Designing a minibinder for an acyl carrier protein

The target is an acyl carrier protein from Actinomycetes.

Target sequence: MSEEQWSAAFREILIRHLPMAEAMVEPDAALAGLGLDSLGTVNLVLELEDSLGVSIPDELLVRETFLSAATLWTAVSGLLMEPGHT

Starting binder sequence: NSNEKRRAYLEFILELYEALIKYLRMLKKELEEVDEEDEEEVERIKMSIYQAKRFNRRLKKILEELADFDGSEDAEILKEIMKKAKNN

Computed backbone of the complex, before any changes:
């Protein structure tokens, strides 16, 4: 998959967990302001790991990772670029 | 400062852990209520429970490691909160 295809898949997954989001999510918009709560965060992690084939390490399971679409994508895209991910 | 970062991290993980326990309770109720002949739905719910349990063990391990690093009141309070959350 290209980075653009991964980014599209990521955005599709993310918006499903944002009940207050419209069709597009601004990169810097606060995800909590779009309705992401603690349960939503758990379900988002589970879907991201399953759908994108990543394993989010404990170091990235921090509040800062889930502040915005941009911060979350930075964490996820870094995992997708690691050697051994296919 | 490092204590402040540790407490913020603990709070975040506790929030996820408590939410996950409530979610597991909901999934178990769904499994009790599902039509057993709907094999696809039964399997979906069982897989969801399995994945949620695996994530719960991961969060519990993080919380236990945080408690082991701190001999303070925060560590004792954490252990009591985790005990209550598991028993509910």
């Amino acid at each position: 998959m290209s980075e653009e295809q991964w980014s599209a898949a990521f955005r599709e997954i993310l918006i499903r967990h944002l009940p207050m989001a419209e069709a597009m999510v601004e990169p810097d918009a606060a995800l909590a302001g779009l309705g992401l709560d603690s349960l939503g965060t758990v379900n988002l992690v589970l879907e991201l790991e399953d759908s994108l084939g990543v394993s989010i390490p404990d170091e990235l399971l921090v509040r800062e990772t889930f502040l915005s679409a941009a911060t979350l994508w930075t964490a996820v895209s870094g995992l997708l670029m690691e050697p051994g991910h296919t | 400062n490092s204590n402040e970062k540790r407490r913020a991290y603990l709070e975040f993980i506790l929030e996820l852990y408590e939410a996950l326990i409530k979610y597991l309770r909901m999934l178990k109720k769904e499994l009790e209520e599902v039509d057993e002949e709907d094999e696809e739905e039964v399997e979906r719910i069982k897989m969801s429970i399995y994945q949620a349990k695996r994530f719960n063990r991961r969060l519990k391990k993080i919380l236990e490691e945080l408690a082991d690093f701190d001999g303070s009141e925060d560590a004792e309070i954490l252990k009591e909160i985790m005990k209550k959350a598991k028993n509910n």

All structures and binding effects here are computed rather than measured, and could be mistaken.

1. F12L/F55W/R58T: keep or toss, binding-wise? Prediction: Toss; binding is far worse. In the starting design, binder F12 rests against target L61, V62, R63 and F66, while binder F55 covers target V42, V45, L46 and L61. Binder R58 forms salt bridges with target E49 and D58 and hydrogen-bonds to the backbone of I56. The candidate has no reliable docked position, perhaps because it reshapes both aromatic contacts and removes that charge.

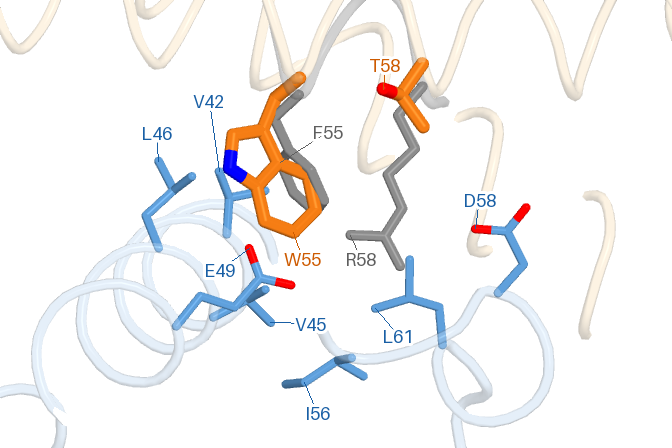
F55W/R58T overlaid on the starting pose near target V42, L46, E49 and D58, with old side chains gray, new ones orange and target residues blue. In every panel, a dashed line is a polar contact in that particular model; the text follows the consensus of the predictions, so the two can differ.

2. Is E11Y/L16I/F55Q/R58Q better, worse or the same as the current lead for binding? Prediction: Far worse. Binder E11 only grazes target R63, but binder L16 nestles against target S38, T41 and V42. No convincing complex emerges. Glutamine is probably a poor substitute both for F55 on a greasy surface and for R58 beside acidic residues.

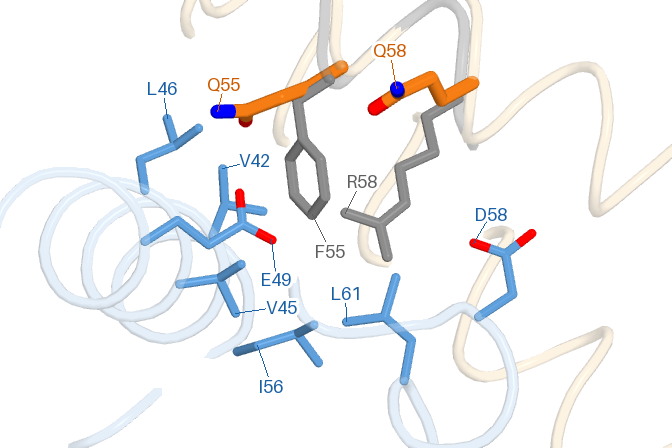
F55Q/R58Q overlaid on the starting pose near target V45, L46, E49 and D58.

3. Does L16A/L20I/F55L/R58S sacrifice binding strength? Prediction: Yes, a great deal. Binder L20 only brushes target V42, whereas the other mutations shrink side chains with substantial contacts. The candidate's placement is uncertain, but less buried hydrophobic surface and the missing positive charge are plausible causes.

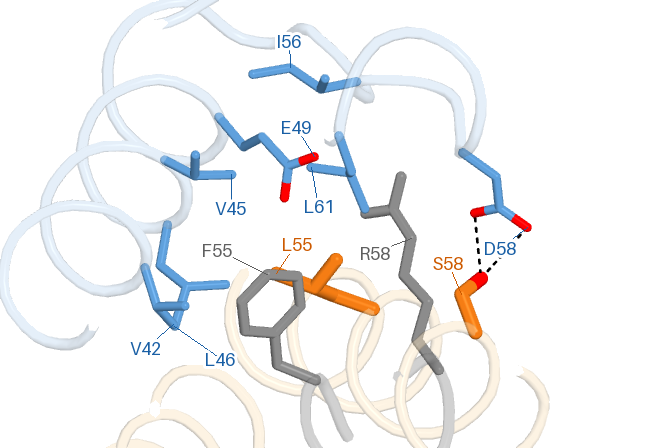
F55L/R58S with target V42, L46, E49 and D58.

4. Would E11K/F12K/L20F be considered an affinity-maturing change? Prediction: No, it erodes affinity severely. Binder F55 and R58 are intact this time, yet the model cannot settle on a binding mode. F12K swaps a ring lying against target L61, V62 and F66 for a positive charge, and both new lysines could be repelled by target R63. The bulkier F20 may contribute too.

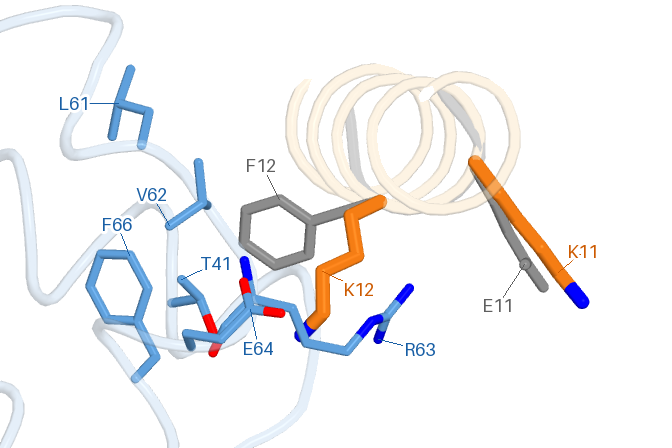
F12K/E11K overlaid on the starting pose near target L61, V62, R63 and F66.

5. Is binding worse or better with F12A/L16E/A19L/Y23F? Prediction: Far worse. Along the binder's first helix, A19 sits against target S38 and L39, and Y23 against target L39 and N43. The candidate enlarges the former, strips the latter's hydroxyl, removes the F12 ring and puts an acid beside target V42. Any of these might explain why it docks unreliably.

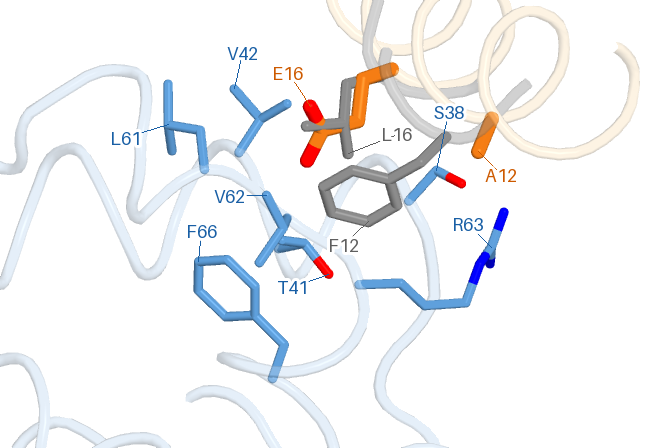
F12A/L16E overlaid on the starting pose near target T41, V42, V62 and F66.

6. Q51K/R54N/F55T/R58E: keep or toss, binding-wise? Prediction: Toss; binding worsens greatly. Binder Q51 only skims target L46 and D50, and binder R54 has no lasting contact. The likelier culprits are the lost F55 ring and R58E, which would face target E49 and D58 with their own charge. No dependable pose is available to check this.

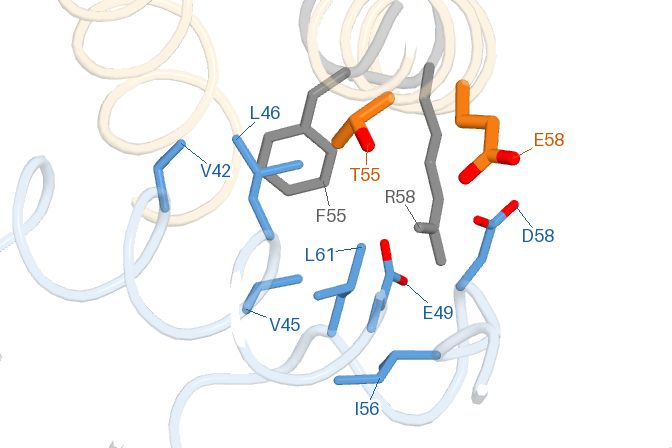
F55T/R58E with target V45, L46, E49 and D58.

7. How does A8V/E15K/F55Y/R58M compare with the current lead for binding? Prediction: Far worse. Binder A8 lies at the fringe of target R63, with which binder E15 forms a salt bridge. Lysine reverses that pairing, methionine cannot replace the salt bridges of binder R58, and tyrosine brings a hydroxyl to a nonpolar patch. The complex is poorly defined, so these remain suspicions.

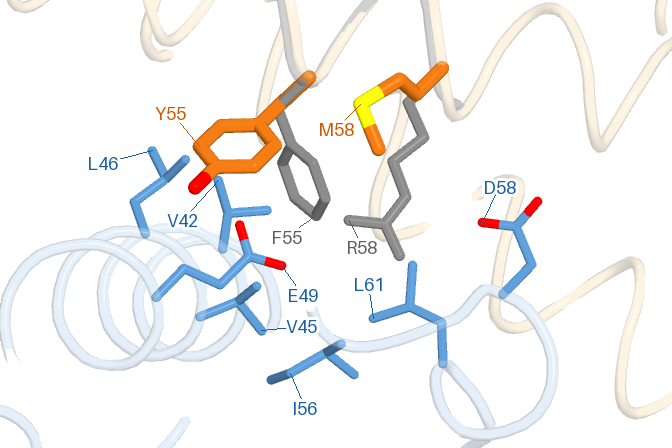
F55Y/R58M overlaid on the starting pose near target V42, L46, E49 and D58.

8. Does L20I/R58K/K61R sacrifice binding strength? Prediction: No, strength improves, and this candidate becomes the current lead. Binder I20 sits more firmly against target V42. Binder K58 loses the arginine's salt bridges but keeps the hydrogen bond to the target I56 backbone, while binder R61 reaches target D58, which K61 did not steadily do. Binder L16 trades target S38 for L61, and binder Y23 gains target L46. Keeping positive charge near this acidic stretch probably helps, though no mutation is tested alone.

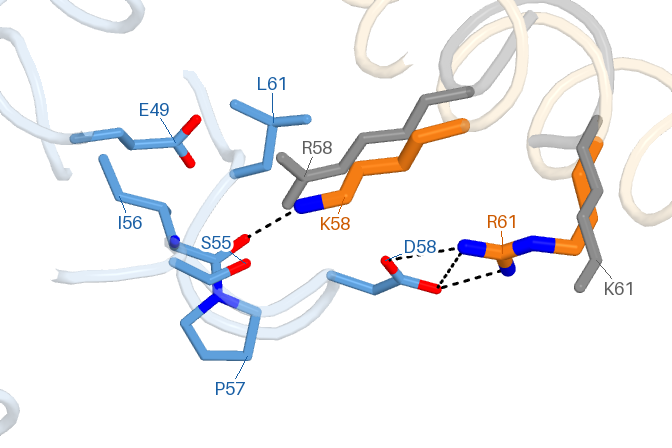
R58K/K61R with target E49, I56 and D58.

9. Would F12L/I13M/A19E/L59Y mature affinity? Prediction: No, affinity falls steeply. In the current lead, binder I13 leans on target L61, which binder L59 also touches lightly. The candidate finds no trustworthy fit. Larger or longer side chains could crowd that leucine, while F12L gives up a ring and A19E puts a charge beside target L39.

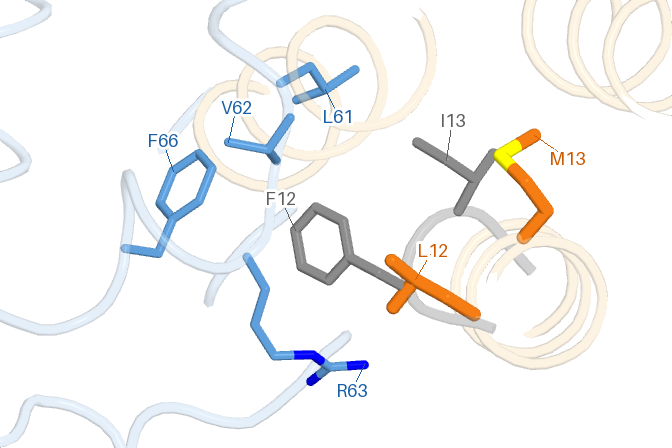
F12L/I13M overlaid on the current lead's pose near target L61, V62, R63 and F66.

10. Is binding worse or better with F12W/A19E/F55M? Prediction: Far worse. Binder W12 keeps the phenylalanine's partners and adds target L61, binder E19 stays against target S38 and L39, and binder M55 holds target V45 and L46. However, binder I13, L16 and M55 all lose target L61, and the salt bridge from binder E15 to target R63 disappears. New links, including binder K58 to target E49, evidently do not compensate. The larger tryptophan may displace its neighbors.

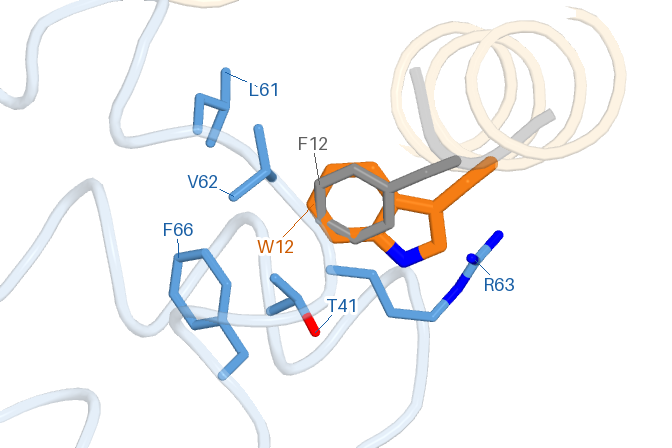
F12W with target T41, L61, V62, R63 and F66.

11. F12L/E15Y/L16E/Y23L: keep or toss, binding-wise? Prediction: Toss; binding is much weaker. The candidate removes the acid that pairs with target R63, along with the rings at binder positions 12 and 23. It also puts a charge where binder L16 meets target T41, V42 and L61. Its docking is unresolved, plausibly because so much of the first helix's contact face changes.

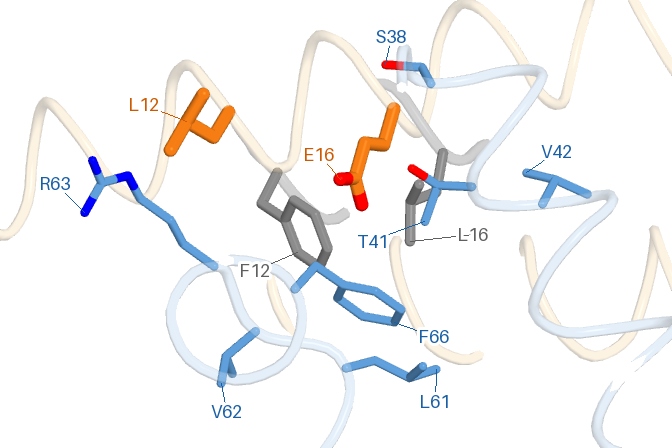
L16E/F12L with target T41, V42, L61 and F66.

12. Is L16D/I20L/Q51S better, worse or the same for binding? Prediction: Far worse, with no credible bound arrangement. I20L merely restores the starting residue, and Q51S shortens a side chain that hydrogen-bonds to target D50. L16D is the strongest suspect, since burying a carboxylate against target V42 and L61 would be costly.

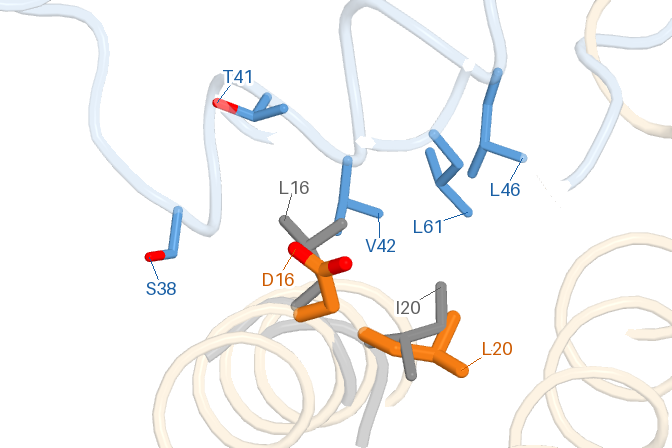
L16D/I20L overlaid on the current lead's pose near target T41, V42 and L61.

13. Does Y9Q/I13L/F55S sacrifice binding strength? Prediction: Yes, strength is sacrificed. Binder Q9 keeps the tyrosine's contact with target V62 and adds hydrogen bonds to the backbone of target D58 and L61. But binder L13 only grazes target L61, binder S55 only skims target V42 and L46, and binder Y23 loses target N43 and L46. Binder R54 and K58 gain salt bridges to target D50 and E49, respectively, yet the thinner hydrophobic contact seems to matter more.

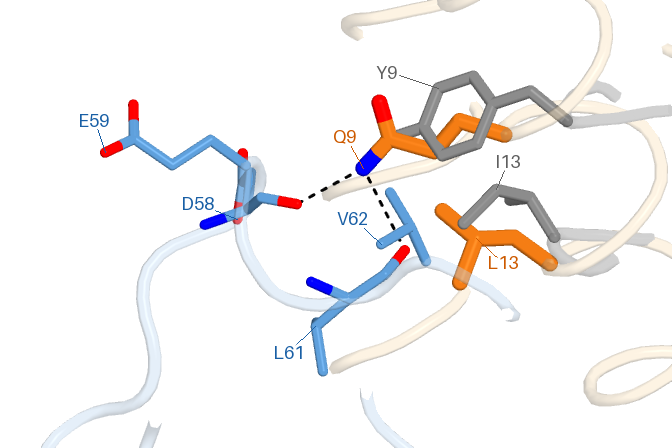
Y9Q/I13L with target D58, L61 and V62.

14. Is S2L/D35K/L59A an affinity-maturing change? Prediction: No, it erodes affinity. Binder positions 2 and 35 make no lasting target contact before or after, and A59 loses the leucine's light touch on target L61. Elsewhere, binder Y23 lets go of target N43 and L46, and binder F55 of target V45. L59 may brace the binding face, although the distant mutations cannot be excluded.

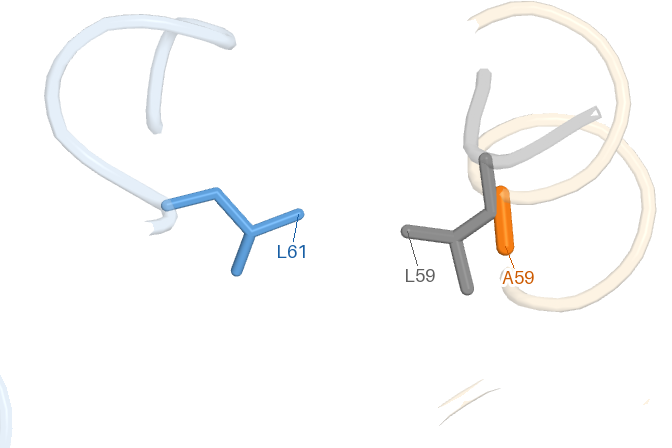
L59A with target L61.

15. Is binding worse or better with F12L/Y23F/F55L/L59V? Prediction: Far worse. Every replacement is hydrophobic, yet no well-defined complex forms. Leucines may fall short of the surfaces that binder F12 and F55 cover, around target F66 and L46, and binder Y23 loses its hydroxyl near target N43. Shape appears to matter as well as greasiness.

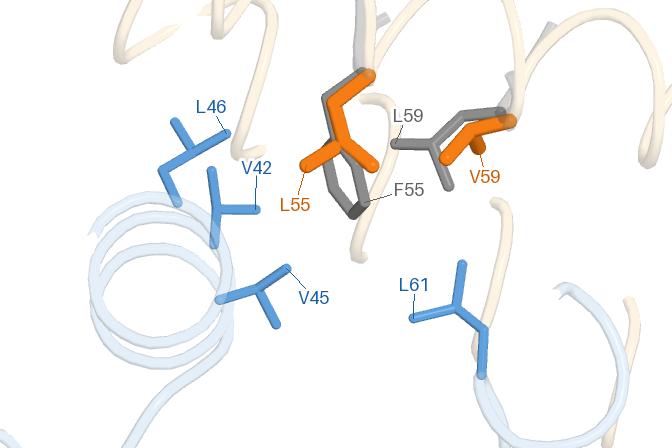
F55L/L59V overlaid on the current lead's pose near target V42, V45, L46 and L61.

16. Y9Q/I20A/K28Y/Q51L: keep or toss, binding-wise? Prediction: Keep; binding improves, making this the current lead. Binder Q9 again hydrogen-bonds to the backbone of target D58 and L61, now with binder I13 and F55 in place. Binder A20 still meets target V42, binder L51 rests on target D50 without the former hydrogen bond, and binder Y28 stays clear of the target. Binder L16 and F55 lose target L61. The backbone bonds are a plausible source of the gain, but Y9Q is never isolated.

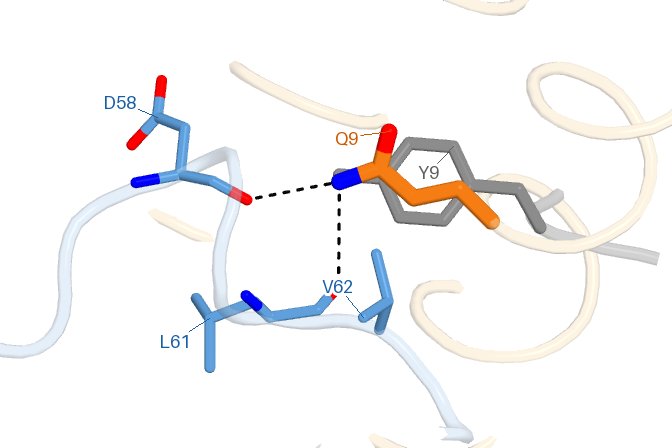
Y9Q with target D58, L61 and V62.

17. Is V42A/E64L/A75L better, worse or the same as the current lead for binding? Prediction: About the same, so the lead stands. These binder positions, on the second and third helices, have no sustained target contact before or after mutation, which probably explains the flat result.

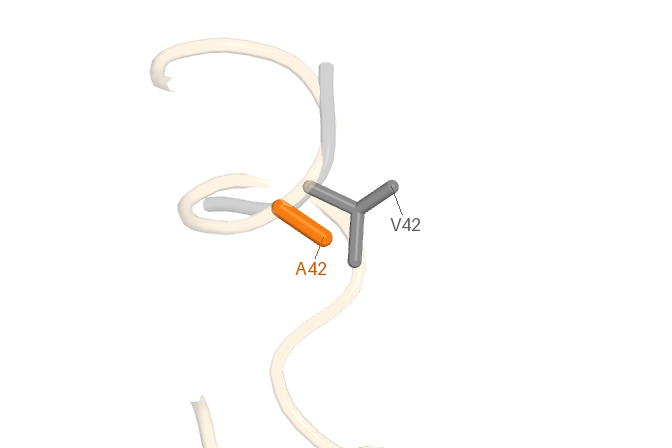
The binder's V42A, with no target residue close enough to be drawn.

The best design overall is candidate 16, which carries Y9Q/L20A/K28Y/Q51L/R58K/K61R relative to the start. It is predicted to bind better than the starting design, with a confidently modelled interface.

Final binder sequence: NSNEKRRAQLEFILELYEAAIKYLRMLYKELEEVDEEDEEEVERIKMSIYLAKRFNRKLKRILEELADFDGSEDAEILKEIMKKAKNN

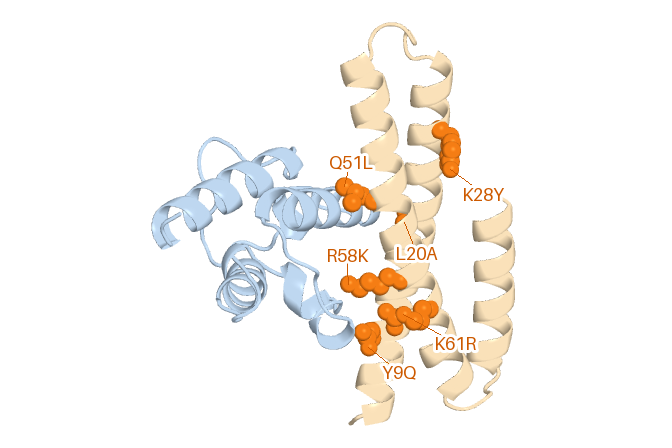
The final complex, with the target pale blue, the binder pale orange and side chains that differ from the start as orange spheres.

What does this target want from a binder? The predictions favor a closely fitted hydrophobic core: binder F12 against target L61, V62, R63 and F66, I13 against target L61, L16 against target S38, T41 and V42, and F55 against target V42, V45 and L46. Beside it, they favor a small binder A19 at target S38 and L39, and binder Y23 across target L39, N43 and L46, hydrogen-bonding to N43. Binder position 20 accepts isoleucine or alanine, and position 51 accepts leucine.

Around the rim, the predictions favor binder E15 paired with target R63, R61 paired with target D58, and backbone hydrogen bonds from binder K58 to target I56 and from binder Q9 to target D58 and L61. Binder I62 also rests on target D58, while binder E65 leaves a like charge near it, a possible liability that goes untested.

The predictions disfavor replacing either core phenylalanine, placing acids at binder positions 16 or 19, trimming L59, and removing the charge at 15 or 58. Because mutations always come in groups, each of these preferences is an inference.